Mutating a nanobody against a RelE/ParE family toxin

The target was a type II toxin-antitoxin system RelE/ParE family toxin from Gammaproteobacteria.

Target sequence: MVILWDEEALSEADAAAVFYQQKQPGLGQRFLDNLEDAVSRIAHHPYIYRKIEANIRKCKLPHFPYGVIYRMQADTIQIIAVMHLRQEPGYWKHRI

Starting nanobody (VHH), numbered sequentially along the chain: QLQLQESGPGLVKPSETLSLTCTVSGGSVRSMLYYWGWIRQPPGKGLEWIGDIYYSESTDYNPSLENRVTISVDTSKNQFSLKLSSVTAADTAVYYCAREPLLKSLIGRGPVRGQGTLVTVSS

Here is the predicted structure of the unmutated complex.
């Protein structure tokens, strides 16, 4: 599976990591480690997580209030958003 | 779109300090997703890694150069810089600034480099 990041999803990941790093040394890096683990799980088991819309799924991070919004297209996994769970549902829809 | 542009003097006298700046547009030097670094290529030789800075704070330098190298960030100008002290003719090279991905899922995007700038160390 090939991983393809939406640019806005990368921006969200970076902003989250910076936010946590400013809260506590090392916390931004822990956020990124959790995020990479989630992306790895998605790559190995792309259909394991529940659909939130047609062909759109969400993988929650275990230790942070964030989810990875993604879809599969052929052999590509598109990372659509790194979404804080208090964000308005569907705010990422212009990215697809 | 991310772009990196090297700037600085093309001619430096022996024993002086080589000073280069990389201006970043289309991204932030404060990113935690990337390292920001310098590489060089002396005439007729391969690429040599000089060093990287991560999150404006954590530096890693080539051991052969570490006593002479400083890499720093100016977040207000979205720039990072190289200073190489006590230069000799051996430091003549094309110098490139670069962005390297930290995350494994981004490695496929590859590094981004500037166009390079020739610095000649000569009397």

Every structure and outcome described here was computed, and none was measured.

The first round made S31->H in the binder's CDR1, and of the two sequences, the starting one was predicted to be the better binder. S31 had formed a hydrogen bond with target D14. H31 instead lay against target E36 and hydrogen-bonded to it, with the nanobody in a different pose. The imidazole ring may have been too bulky for the place beside D14. The starting design remained the parent sequence, the best design so far and the basis for the next mutation.

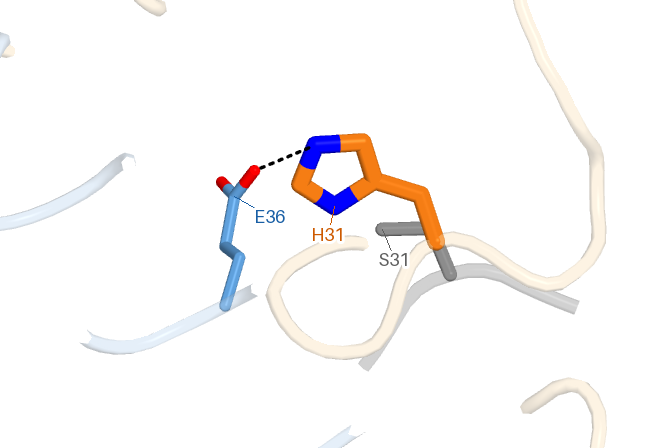
S31->H near target E36, with the old binder laid onto the new pose, the old side chain in gray, the new one in orange and target residues in blue. Dashes in these pictures mark polar contacts in a single prediction; only those that persist from model to model count as bonds in the text.

Round two introduced L102->V in CDR3, and predicted affinity increased relative to the parent sequence. L102 had only grazed target Q29 and L32, and V102 made no stable contact, so the contacts did not explain the gain. A shorter, beta-branched side chain may have suited the shape of the loop. V102 was carried forward.

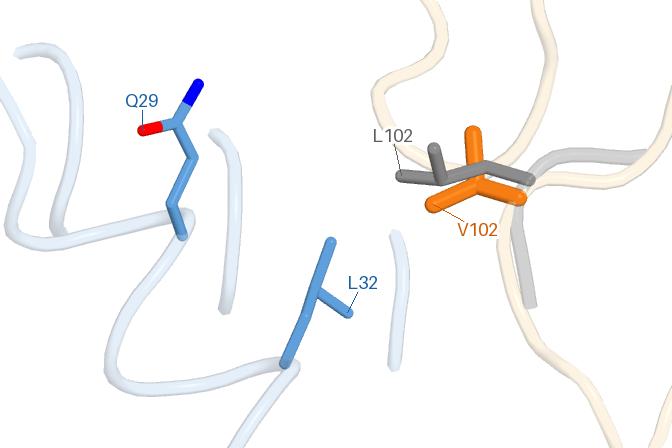
L102->V, shown with target Q29 and L32.

In round three, S105->F in CDR3 was a predicted loss for binding. The serine had hydrogen-bonded to target W5 and E36, rested against W5, and bonded to E36 through its backbone as well. Phenylalanine packed against target I3, E36, V39 and S40 but made none of those bonds. Elsewhere, binder M32 gained contact with target L32, while binder L103 lost target E36. The added nonpolar surface apparently could not make up for the missing hydrogen bonds, and S105 stayed.

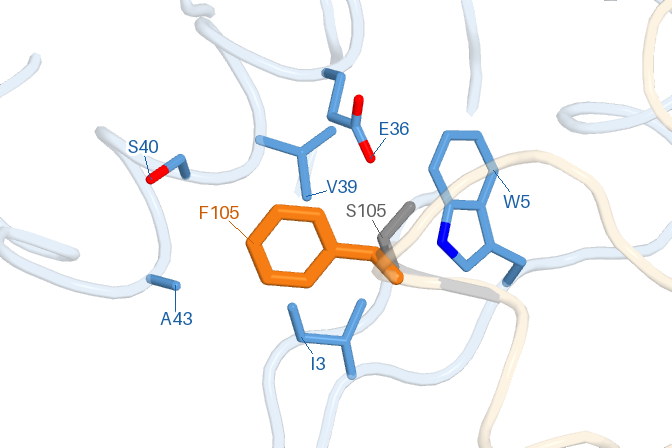
S105->F among target I3, W5, E36, V39, S40 and A43.

The fourth variant, carrying S56->G in CDR2 and K104->P in CDR3, behaved as an improved binder in the prediction. Position 56 had no lasting contact with the target before or after. P104 settled against target E36, which the lysine had only brushed. Proline restricts a loop's backbone, whereas glycine permits turns that other residues disfavor, so either could have helped, and this round could not separate them. Both entered the parent sequence.

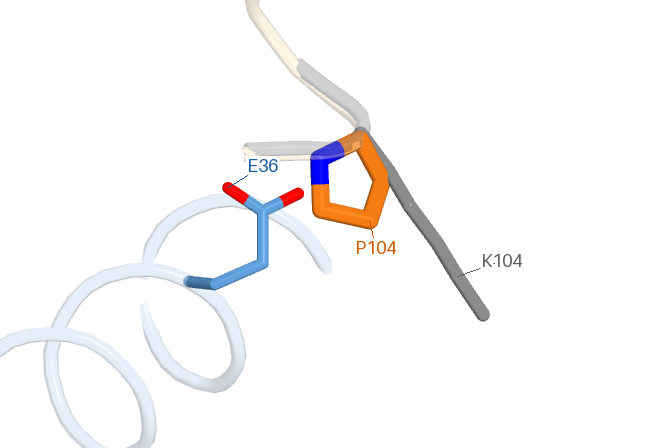
K104->P beside target E36.

With P111->S in CDR3, in round five, the complex was expected to form about as readily as before. Neither residue engaged the target steadily. Binder M32 and Y54 lost their packing against target Q29, and binder R109 lost its hydrogen bond to the backbone of target W5, but these shifts carried no evident cost. The parent sequence kept P111.

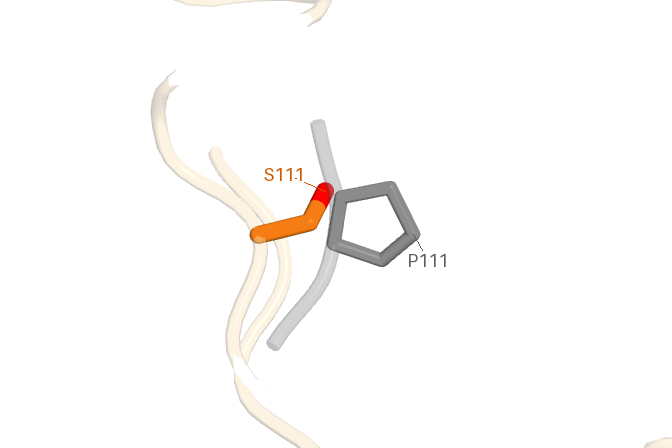
P111->S, with no target residue near enough to be drawn.

The L33->M mutation in CDR1, in round six, seemed to hurt predicted binding badly. Leucine had fitted against target L10, D14 and L32, and methionine kept only D14. Binder L106 gained a backbone hydrogen bond to target W5 and contacts with target E36 and V39, but binder M32 and Y54 came away from target Q29, and binder P104 from target E36. Branched leucine probably filled this largely nonpolar patch better than the slender, flexible methionine. L33 was retained.

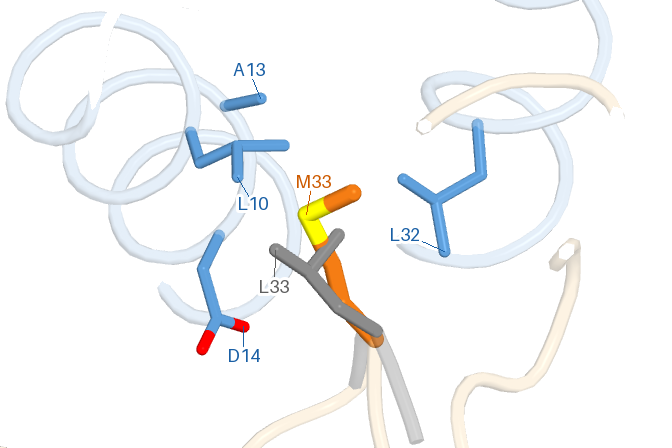
L33->M with target L10, A13, D14 and L32.

Round seven paired S31->D with L103->P, and between this variant and the parent sequence, the parent was by far the better predicted binder. S31 had hydrogen-bonded to target D14, and binder L103 had leaned on target E36. The variant could not be placed reliably on the target, so its contacts were unknown. Aspartate might have repelled D14, and a proline next to binder P104 might have distorted CDR3, but neither could be blamed alone. Both were discarded.

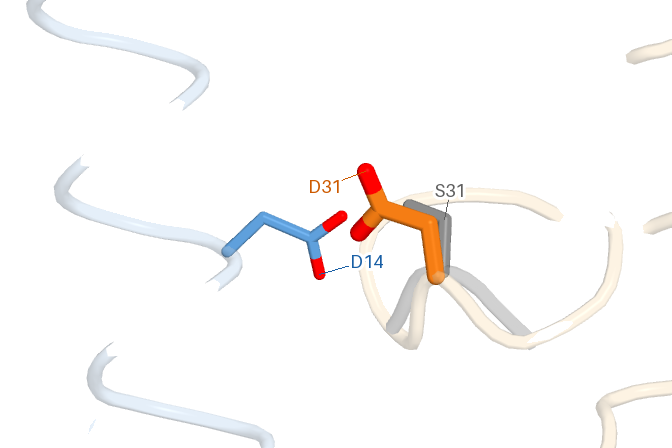
S31->D near target D14, with the variant laid onto the earlier design's pose.

Round eight put S105->M on the binder, and predicted affinity fell below that of the parent sequence. The serine's hydrogen bonds to target W5 and E36 disappeared, and methionine found no steady partner. The neighboring L106 gained a backbone bond to W5 and exchanged target L10 for E36 and V39, while binder Y54 and P104 lost their packing. A flexible nonpolar chain seemed unable to do the serine's polar job, just as the aromatic ring had been, and the mutation was dropped.

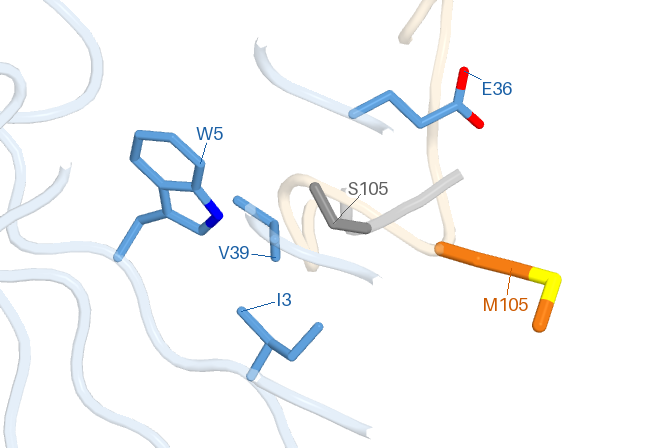
S105->M with target I3, W5, E36 and V39.

In round nine, S105->K amounted to a loss for modelled binding. A lysine near the acidic target E36 might look like a route to a salt bridge, but K105 held no stable contact and gave up the serine's hydrogen bonds. Binder L106 again left target L10 for E36 and a backbone bond to target W5. Binder Y54 and P104 lost their packing, although binder Y55 gained target V18. Small size and hydrogen-bond geometry appeared to matter more here than complementary charge, and S105 remained.

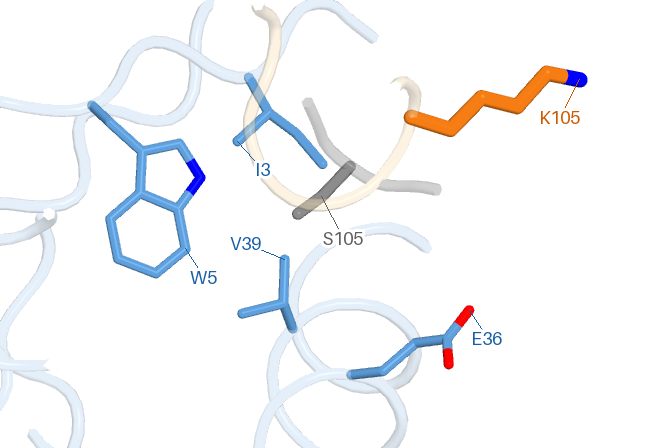
S105->K with target I3, W5, E36 and V39.

The tenth variant combined S31->T, I107->A, R109->Q and P111->S, and was computed to be an improved binder. T31 preserved a small hydroxyl side chain and the hydrogen bond to target D14. Q109 kept the arginine's bond to the backbone of target W5 and packed against that residue, giving up a salt bridge with target E7 and contact with target L10. Binder positions 107 and 111 had no steady contacts in either form. Binder L33 also lost target L32, and binder Y54 loosened from target Q29. No single mutation could take the credit, but the salt bridge was evidently dispensable in this combination. All four were carried forward.

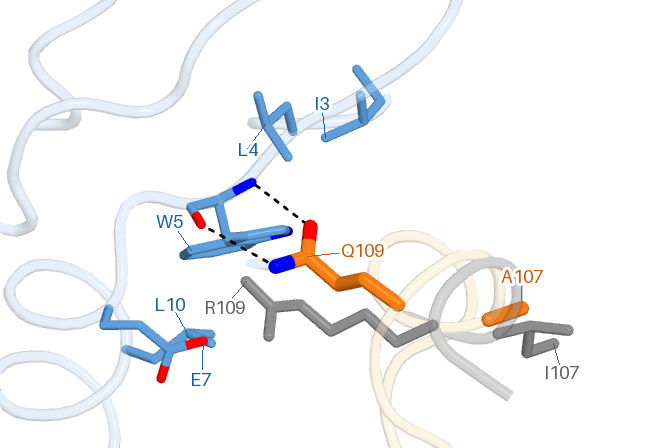
R109->Q and I107->A with target I3, L4, W5, E7 and L10.

When the binder underwent L33->F, Y54->F, Y55->L and S105->G in round eleven, its complex was predicted to form far less readily. In the parent sequence, L33 had packed against target L10 and D14, and S105 had bonded to target W5 and E36, while the two CDR2 tyrosines only skimmed the surface. No trustworthy pose emerged for the variant. Crowding at position 33 and loss of the hydroxyl at 105 were plausible causes, though neither was isolated. None of the four was kept.

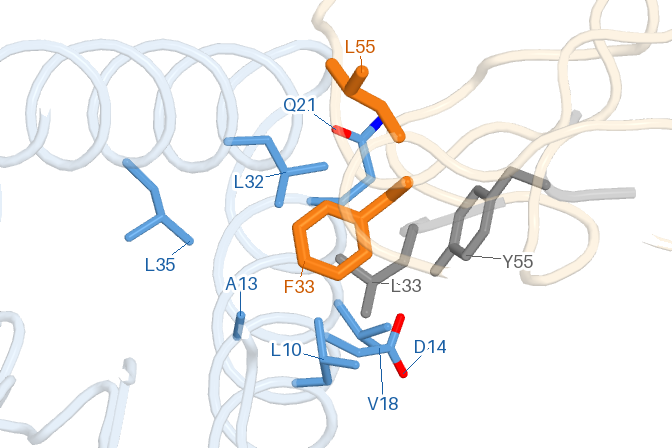
L33->F and Y55->L with target residues including L10, D14, V18, Q21 and L32.

Round twelve's set of M32->N, L33->I, L103->N and S105->W appeared to do severe harm to predicted binding. M32 had covered target A17, V18, Q21, G28 and Q29, and binder L103 had lain against target L32 and E36. The variant's placement was too uncertain to give new contacts. Two nonpolar side chains had become polar, the branching at 33 had changed, and the small serine had become a large tryptophan, so several parts of the interface may have suffered together. The parent sequence was unchanged.

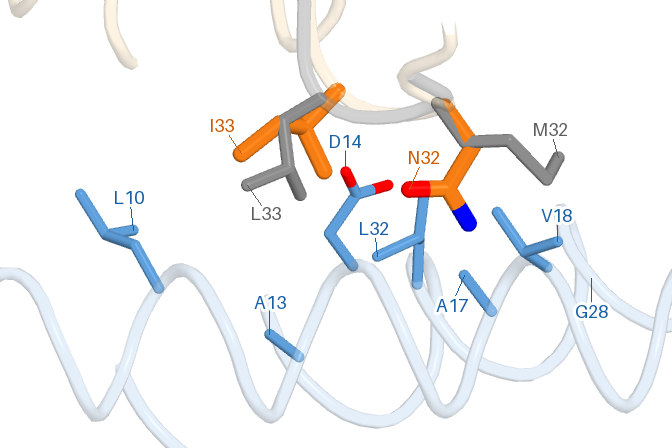
M32->N and L33->I near target L10, D14, A17, V18 and L32, with the variant laid onto the earlier design's pose.

Round thirteen made the reversion P104->K, and neither the variant nor the parent sequence was the clearly better predicted binder. Lysine made only glancing contact with target E36, where proline had packed, while binder Y54 and Y55 gained packing against target Q29 and V18, respectively. Proline thus seemed unnecessary in this background. That hinted at a role for G56 in round four, although other positions had changed since then. P104 stayed.

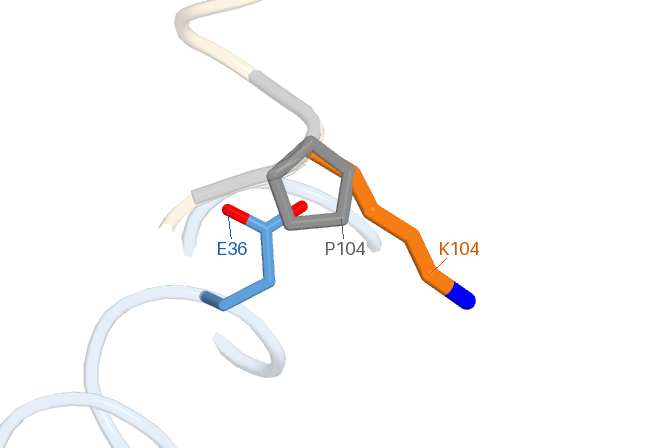
P104->K beside target E36.

Round fourteen introduced M32->F, Y55->Q, S105->M and L106->F, and computed affinity dropped sharply relative to the parent sequence. F32 kept the backbone bond to target D14 and the packing against A17, V18 and Q21, but traded target G28 and Q29 for L32. F106 touched target W5 and L10 as leucine had, while binder Q55 had no steady contact and binder P104 lost target E36. M105 made a backbone bond to target W5 and packed against W5, L35, E36 and V39, yet lacked the serine's bonds to E36. Plentiful contacts therefore did not ensure a good result. The loss agreed with the other replacements of S105, but any of the four mutations could have contributed, and all were dropped.

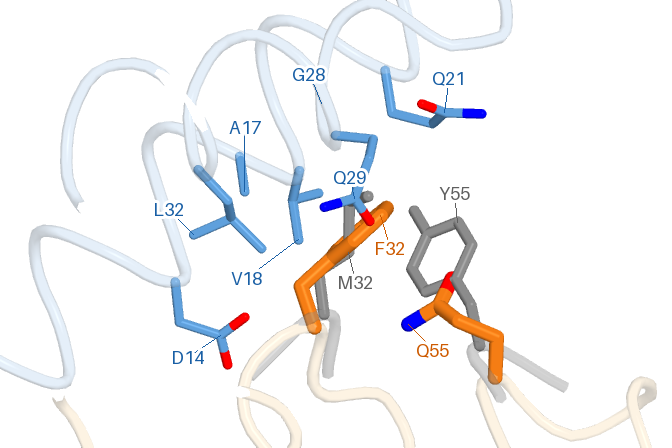
M32->F and Y55->Q with target D14, A17, V18, Q21, G28, Q29 and L32.

In round fifteen, R30->N in CDR1 was a non-event for predicted binding. Both residues made only marginal contact with target D14, which suggested that the arginine's positive charge had gained little from the nearby acid. The parent sequence kept R30.

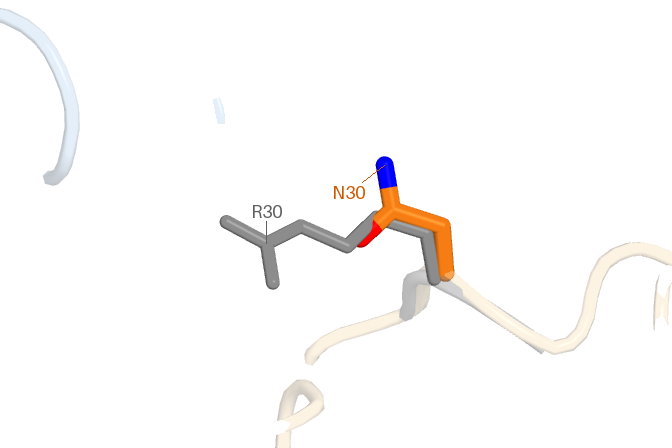
R30->N, with no target residue close enough to be drawn.

The Y54->V variant of round sixteen behaved as a compromised binder in the model. Tyrosine had lightly touched target Q29 and L32, whereas valine made no stable contact, and binder S105 also lost its packing against target W5. Even at the edge of the interface, a large ring may have supplied coverage or support that a short side chain could not. Y54 was retained.

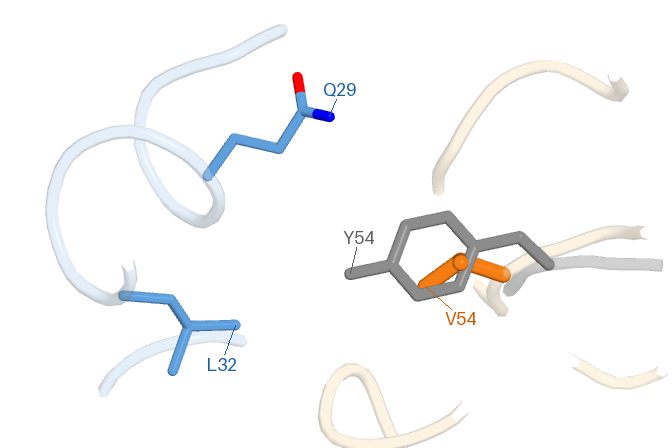
Y54->V with target Q29 and L32.

After Y54->W in round seventeen, the complex was expected to form about as readily as with the parent sequence. Tryptophan turned the light touch on target Q29 into packing, and binder Y55 gained packing against target V18. Taken with the valine result, this suggested that an aromatic ring was useful at position 54 but that enlarging it added little. The mutation was not adopted.

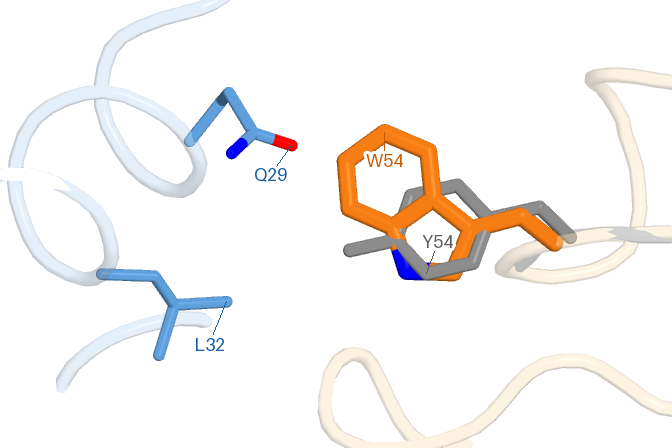
Y54->W with target Q29 and L32.

The P104->R mutation in round eighteen seemed to do essentially nothing to predicted binding. Like lysine, arginine only brushed target E36 and formed no salt bridge with it. Neither the proline's packing nor a positive charge appeared decisive at this position, and P104 was kept.

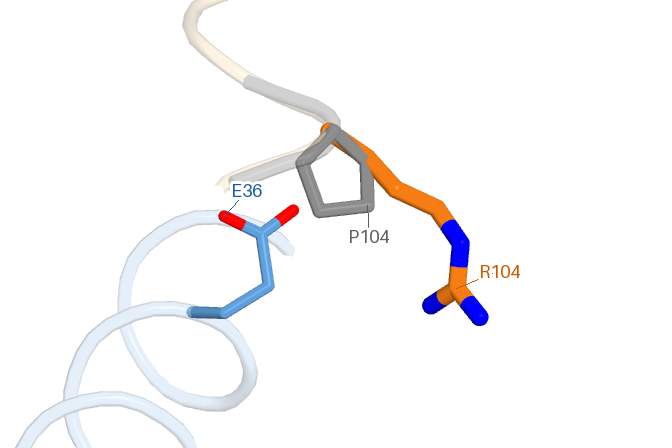
P104->R beside target E36.

The best design overall was the one from round ten, carrying S31->T, S56->G, L102->V, K104->P, I107->A, R109->Q and P111->S. It was predicted to bind far better than the starting nanobody, and its interface was modelled with confidence.

Final sequence: QLQLQESGPGLVKPSETLSLTCTVSGGSVRTMLYYWGWIRQPPGKGLEWIGDIYYGESTDYNPSLENRVTISVDTSKNQFSLKLSSVTAADTAVYYCAREPVLPSLAGQGSVRGQGTLVTVSS

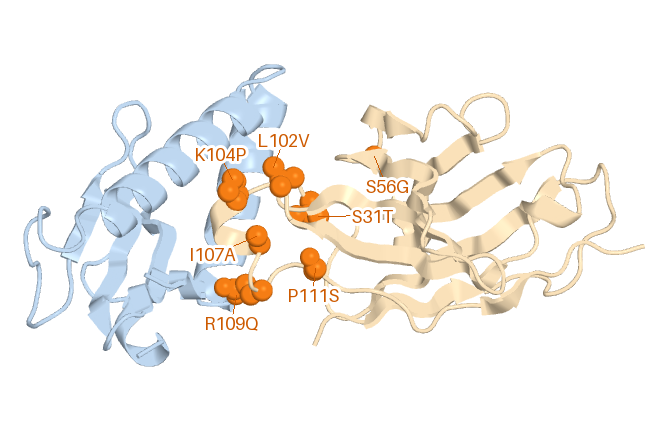
The whole final complex, with the target in pale blue, the binder in pale orange and the side chains that differ from the start as orange spheres.

Against this target, the predictions favored an interface carried by CDR1 and CDR3. In CDR1, they favored a small hydroxyl residue at 31, serine or threonine, to hydrogen-bond with target D14, and leucine at 33 against target L10 and D14. Methionine at 32 spread across the target's helical surface at A17, V18, Q21, G28 and Q29, although it was never mutated alone. At the rim, CDR2 position 54 did best with an aromatic ring.

In CDR3, the clearest preference was for serine at 105, bonded to target W5 and E36. It was flanked by binder L103 on target L32 and E36 and by binder L106 on target W5 and L10, two leucines that were replaced only in combinations. Glutamine at 109 was enough to bond with the backbone of target W5, valine was preferred to leucine at 102, and position 104 accepted proline, lysine or arginine. The predictions argued against large side chains at 105, histidine at 31, methionine at 33 and valine at 54, and against replacing several of the central contact residues at once.